Side-chain swaps in a minibinder for a DUF1482 family protein

The starting design is a 72-residue, three-helix minibinder set against a DUF1482 family protein from Enterobacterales. Helix 1 lies across the target's strands and reaches its C-terminal helix, helix 2 rests against that same helix, and helix 3 hydrogen-bonds to a strand's backbone.

Target sequence: MISMFVLVGSLCLTNQEGQNVCRPEALLTFENAELCASGMNNVINGKLSRREPALSAKEIIEKYHLRCTEAPMVTEGELQHELK

Starting design: SEEEEWIKLFILVININRVEDPKKKEEFAKKLVKKLKKFMKEYGISIDEMIRKVAGHIDPELAELLRKLLKQ

The two are predicted to dock like this:
């Protein structure tokens, strides 16, 4: 089985009522788990560190619920079945 | 949960994007849109936000097809 890996996180926005709403997002996709782990570190040390200068890497992972998730590559037949 | 349902839908999106036959890709996209509409209704997600969540991960042509189908 061949899979891609997806770096998933929760991005939070303040709505018009002032509520902080967090929703899952696919941030980036990678060809394997090792690239996804490296990509997670790059996002943590780059954009998210600048957005959260007071948080450690561990705190950023926990706040944004960062993880690499396997995304199986499926056949057209499997797509047909899943999309019924 | 919202995250679990989103991940399942996203896996379908990226797999549909890899389909080479344009006619089959459109057929799969129509079926995916039915699932996307249910997800959007359940979690209060607009068409614009749904497209934003997927557009950076697929071909622009597929993103536009999904937007057109979601408006129907």

All structures and binding effects here are computed, not measured. Each candidate alters the best design so far and is compared with it; swapped positions are always the binder's.

Q: What is the expected effect of K to R at position 24?

A: It is expected to enhance binding, and is carried forward. This helix 2 residue keeps its salt bridge with target E76 and adds a hydrogen bond to target Q80, perhaps because arginine's broad tip can span both.

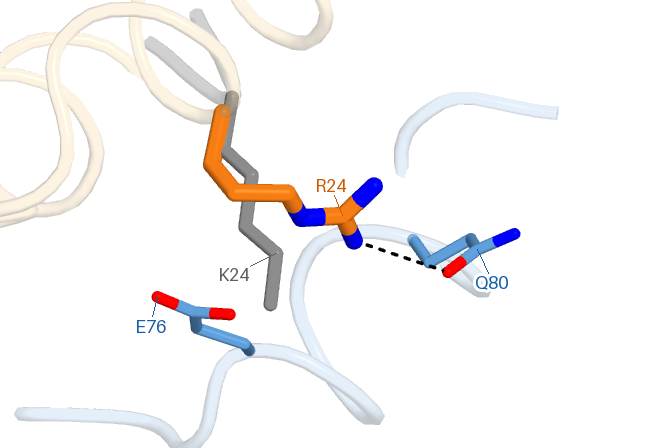
K to R at position 24, old side chain gray and new orange, with target E76 and Q80 in blue. In every panel, a dashed line is a polar contact in that particular model; the text goes by what most predictions agree on, which may be fewer bonds.

Q: Do K to Y at position 35 and R to Y at position 52 improve affinity?

A: No, predicted affinity drops sharply. Binder K35 had touched target L83, and binder R52 had paired with target E25. The candidate cannot be placed reliably, so its contacts are unknown and neither swap can be singled out.

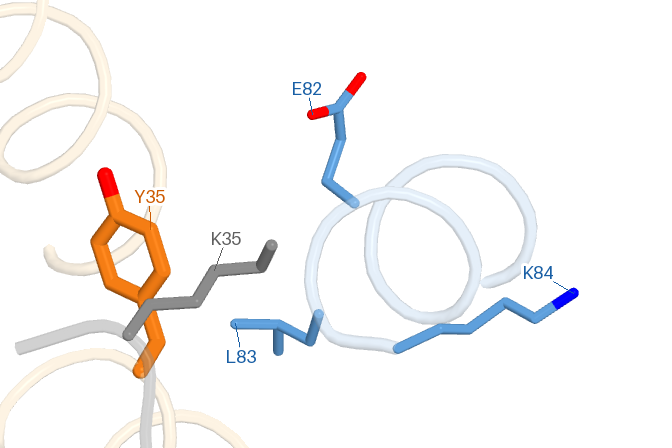
K to Y at position 35, with target E82, L83 and K84.

Q: Is K to M at position 31 worth keeping?

A: No, modelled binding declines steeply. Methionine stays against target L83 and adds K84, but helix 1 loses contacts with target P24 and T69. The local contacts do not explain the drop.

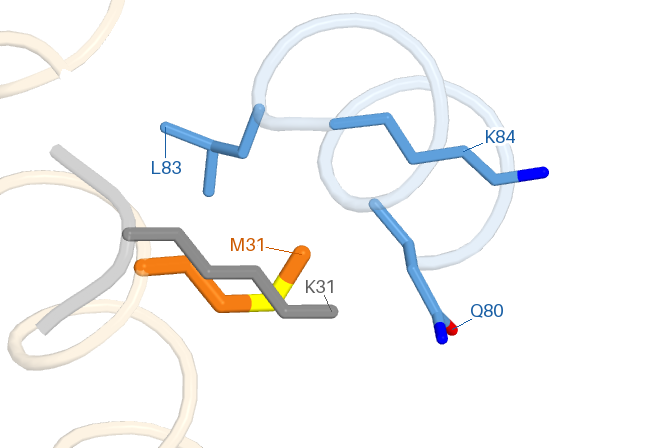
K to M at position 31, with target Q80, L83 and K84.

Q: Does K to R at position 30 improve the fit?

A: No, computed binding worsens greatly. Neither side chain steadily touches the target from this helix 2 site. Helix 1 trades several contacts, for no evident reason.

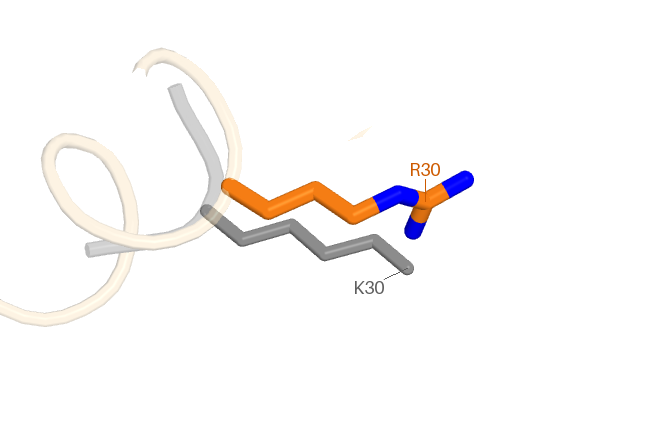
K to R at position 30, with no target residue close enough to draw.

Q: Would Y to R at position 43 and E to D at position 49 make the binder better?

A: Probably not; the prediction is far worse. Position 43 keeps its backbone hydrogen bond to target R23, but the shorter binder D49 loses glutamate's salt bridge to it. Binder R52 also loses its bridge to target E25, so weaker charge pairing may contribute.

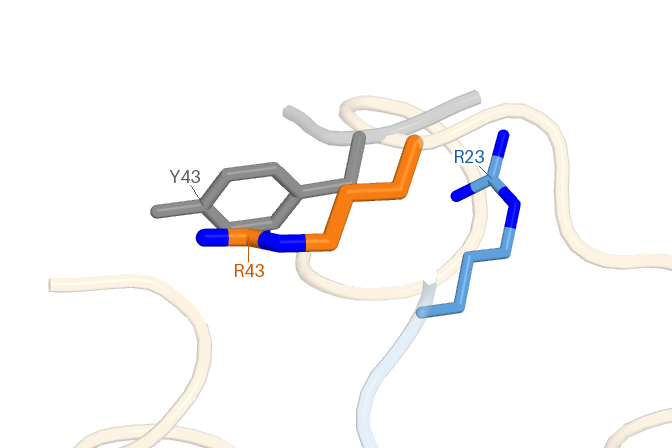
Y to R at position 43, with target R23.

Q: Are L to V at position 12 and N to F at position 15 favourable?

A: No, they are predicted to be strongly unfavourable, and no dependable placement emerges. In helix 1, L12 had touched target E82 and L83, while N15 hydrogen-bonded to the backbone of target P72 and V74. Phenylalanine's side chain cannot make those bonds, though either swap could be responsible.

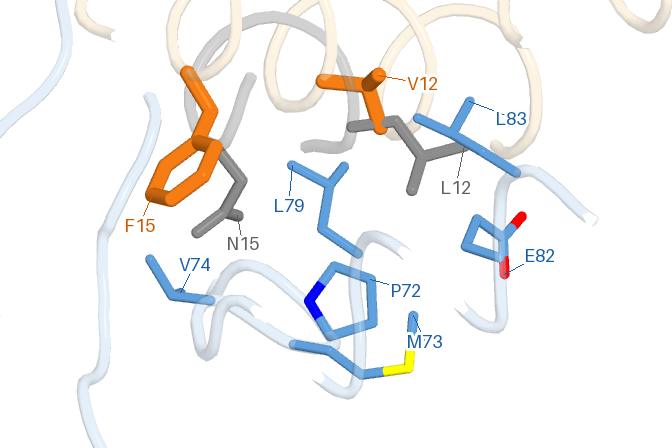
N to F at position 15 and L to V at position 12, with target P72, V74, E82 and L83.

Q: How should I to V at position 45 affect binding?

A: It is expected to diminish binding greatly. Either loop residue only grazes target R23. Helix 1 loses contacts with target V6, P24 and T69, but nothing local accounts for that.

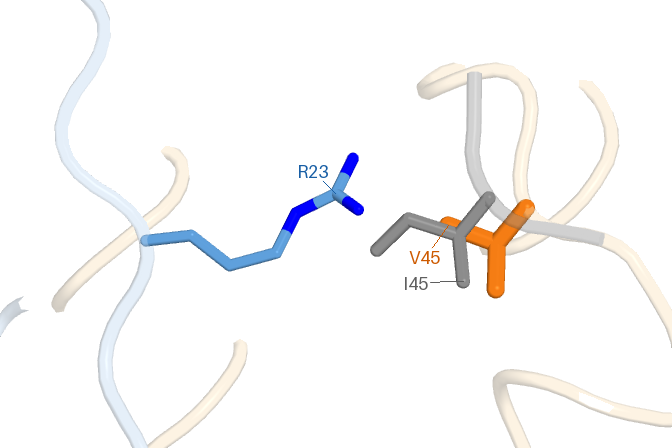
I to V at position 45, with target R23.

Q: Does W to F at position 6 improve affinity?

A: Yes, predicted affinity improves, and the swap is kept. Tryptophan on helix 1 touched only target P24, whereas phenylalanine also meets target E25 and A26. The smaller ring seems to settle better along this strand.

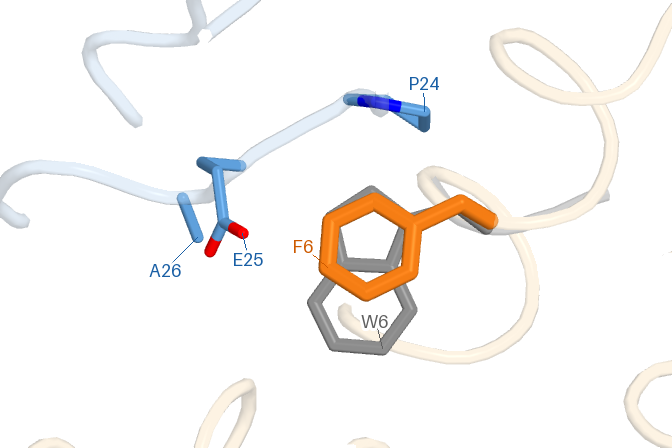
W to F at position 6, with target P24, E25 and A26.

Q: Is F to L at position 28 worth adopting?

A: Not especially; modelled binding barely changes, so binder F28 stays. Leucine gives up target E76 but still covers L79, Q80 and L83, suggesting that a smaller hydrophobic group can serve against the target helix.

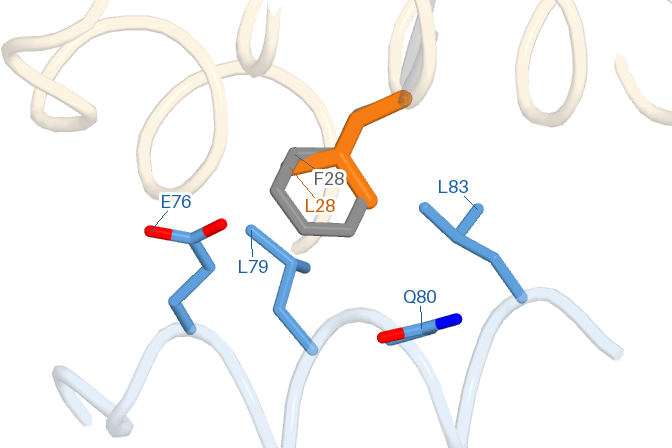
F to L at position 28, with target E76, L79, Q80 and L83.

Q: Does I to L at position 11 improve complementarity?

A: No, computed binding worsens markedly. This helix 1 residue keeps target A71 but loses P72. The two side chains are the same size, so isoleucine's branching pattern probably matters.

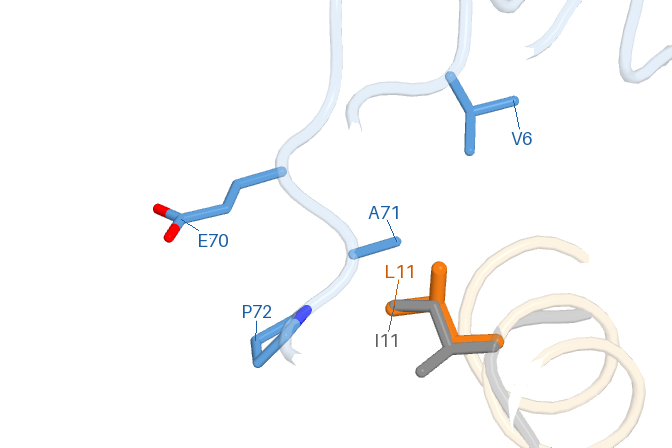
I to L at position 11, with target A71 and P72.

Q: Would F to M at position 6 make a better binder?

A: Probably not; it looks far worse in the prediction. Methionine retains target P24 and E25 but misses A26. A flexible chain may cover this strand less well than a compact, rigid ring.

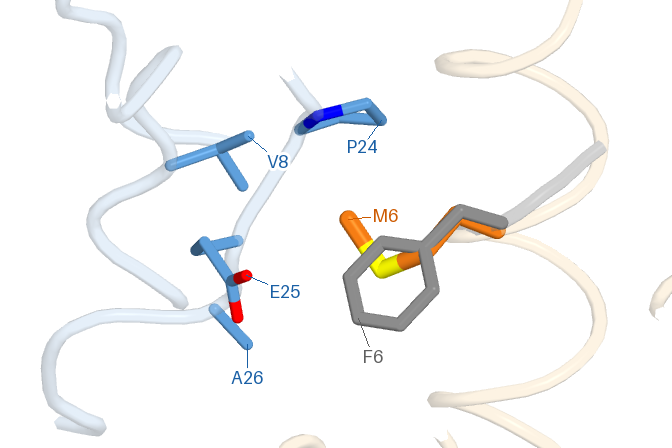
F to M at position 6, with target P24, E25 and A26.

Q: Is I to V at position 11, with K to Y at position 53, a favourable change?

A: No, it is predicted to be very unfavourable. Valine loses target P72. On helix 3, tyrosine rests against target E25 without lysine's salt bridge to it or hydrogen bond to the target P24 backbone. Binder E2 and R52 lose salt bridges too. Both swaps may contribute.

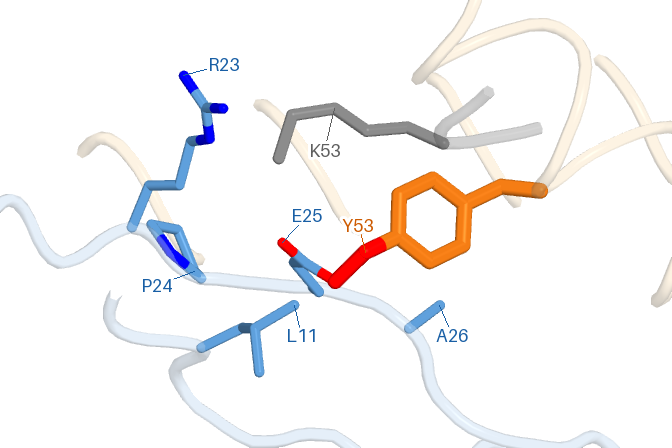
K to Y at position 53, with target P24 and E25.

Q: What should E to D at position 2 do to binding?

A: It is expected to diminish binding. At the start of helix 1, aspartate still touches target P24 but loses the salt bridge with target R23. The charge is unchanged, so shorter reach is the likely cause.

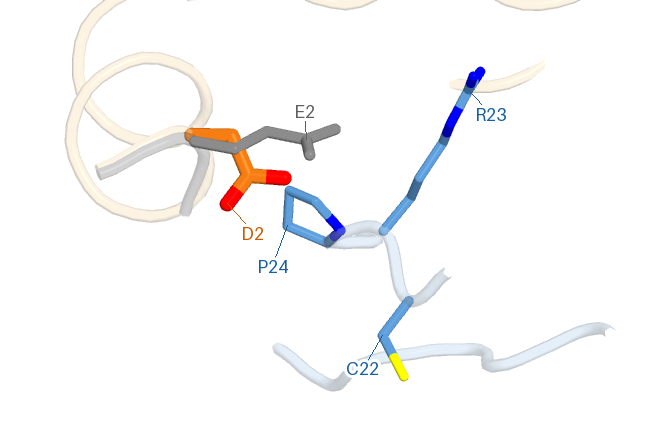
E to D at position 2, with target R23 and P24.

Q: Do K to M at position 31 and H to F at position 57 raise affinity?

A: No, predicted affinity is about steady, and neither is kept. Position 31 stays on target L83. On helix 3, phenylalanine trades histidine's hydrogen bond to the target A26 backbone for wider contact along target A26 to T29. That might offset methionine's earlier cost, but the surrounding design has since changed.

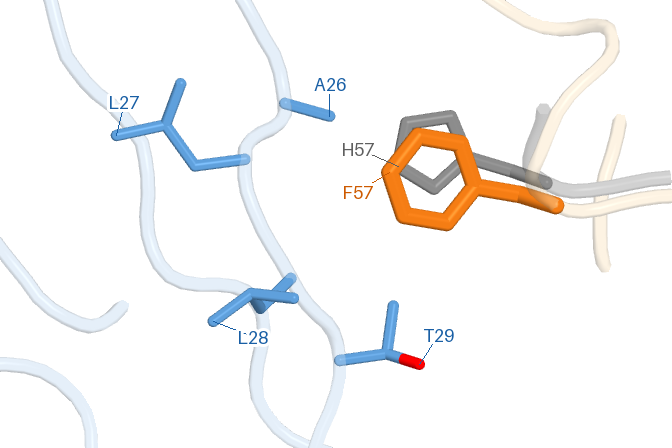
H to F at position 57, with target A26, L27, L28 and T29.

Q: Are I to G at position 11 and K to R at position 53 worth keeping?

A: No, modelled binding declines heavily. Glycine loses target A71 and P72 and tends to loosen helices. Arginine keeps the bond to the target P24 backbone, but loses the salt bridge with target E25 and approaches the like-charged target R23. Either change could be costly.

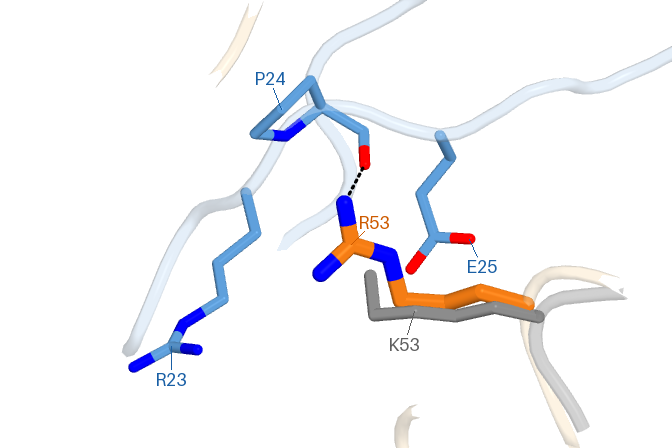
K to R at position 53, with target R23, P24 and E25.

Q: With binder F6 now in place, does I to V at position 45 improve the fit?

A: No, computed binding is essentially unchanged, and isoleucine stays. Both residues again just brush target R23. The same swap fared far worse earlier, so its effect may depend on the surrounding design.

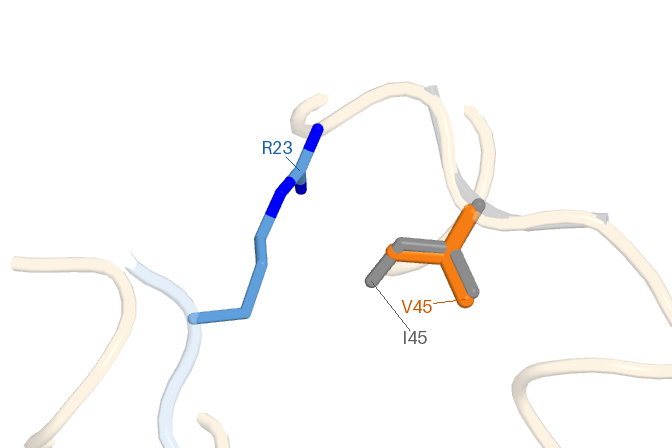
I to V at position 45, with target R23.

Q: Would R to L at position 24 and K to R at position 31 make the binder better?

A: Probably not; the prediction looks unchanged, and neither is adopted. Leucine touches target E76 without a salt bridge, while position 31 stays on target L83. That bridge seems dispensable, at least in this pairing.

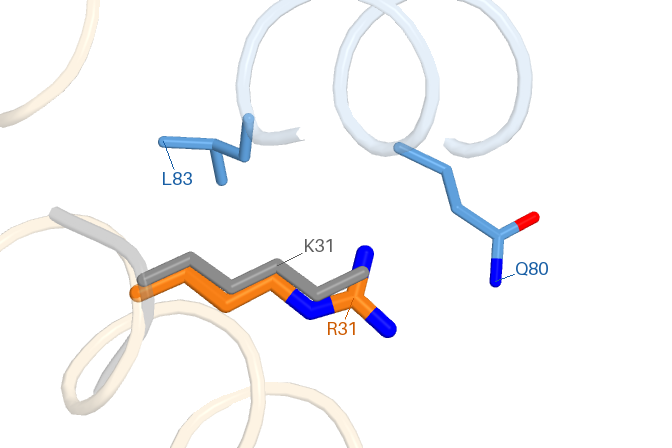
K to R at position 31, with target Q80 and L83.

Q: Is I to E at position 16 favourable?

A: No, it is predicted to be highly unfavourable. Isoleucine on helix 1 lay against target L79 and L83. The binder now sits differently, with glutamate hydrogen-bonding to the backbone of target K47 and L48. The original leucine patch probably tolerates a buried charge poorly.

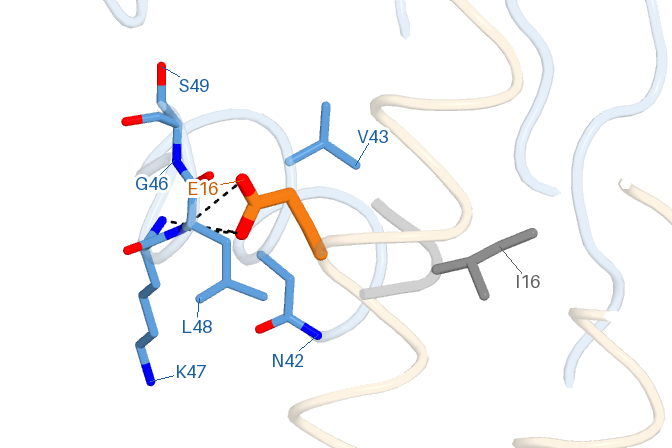
I to E at position 16, the old binder laid onto the new pose, with target N42, V43, K47 and L48.

Q: What is expected from I to L at position 14 with V to A at position 33?

A: They are expected to enhance binding, and both are kept. Position 14 on helix 1 shifts from target M73 to T29, while position 33 on helix 2 has no lasting target contact before or after. Leucine may suit the strands better, but neither swap is tested alone.

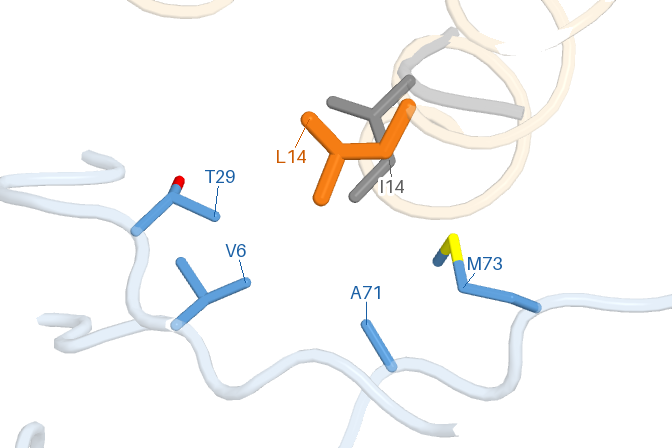
I to L at position 14, with target T29 and M73.

This last candidate is the best overall, with a confidently modelled interface and far better predicted binding than the start. It carries W to F at position 6, I to L at position 14, K to R at position 24 and V to A at position 33.

Final design: SEEEEFIKLFILVLNINRVEDPKRKEEFAKKLAKKLKKFMKEYGISIDEMIRKVAGHIDPELAELLRKLLKQ

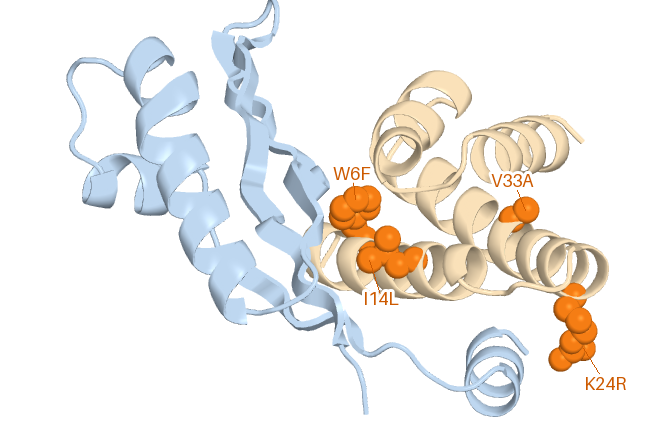
The final complex, target pale blue and binder pale orange, with side chains that differ from the start as orange spheres.

Against the target's strands, the predictions favour precisely shaped hydrophobic groups: binder F6 along target P24 to A26, and binder I11 on target A71 and P72. Binder L14 is favoured together with A33. Against target L79 and L83, they favour isoleucine at position 16 and phenylalanine or leucine at 28, with arginine preferred over lysine nearby at 24.

The favoured design also keeps polar partners: binder E2 for target R23, binder R52 and K53 for target E25, and binder N15 for the backbone of target P72 and V74, although the last three binder residues are tested only in paired swaps. The predictions argue against an acid at position 16, a shorter acid at 2, methionine at 6 and any of the reshaped side chains tried at 11.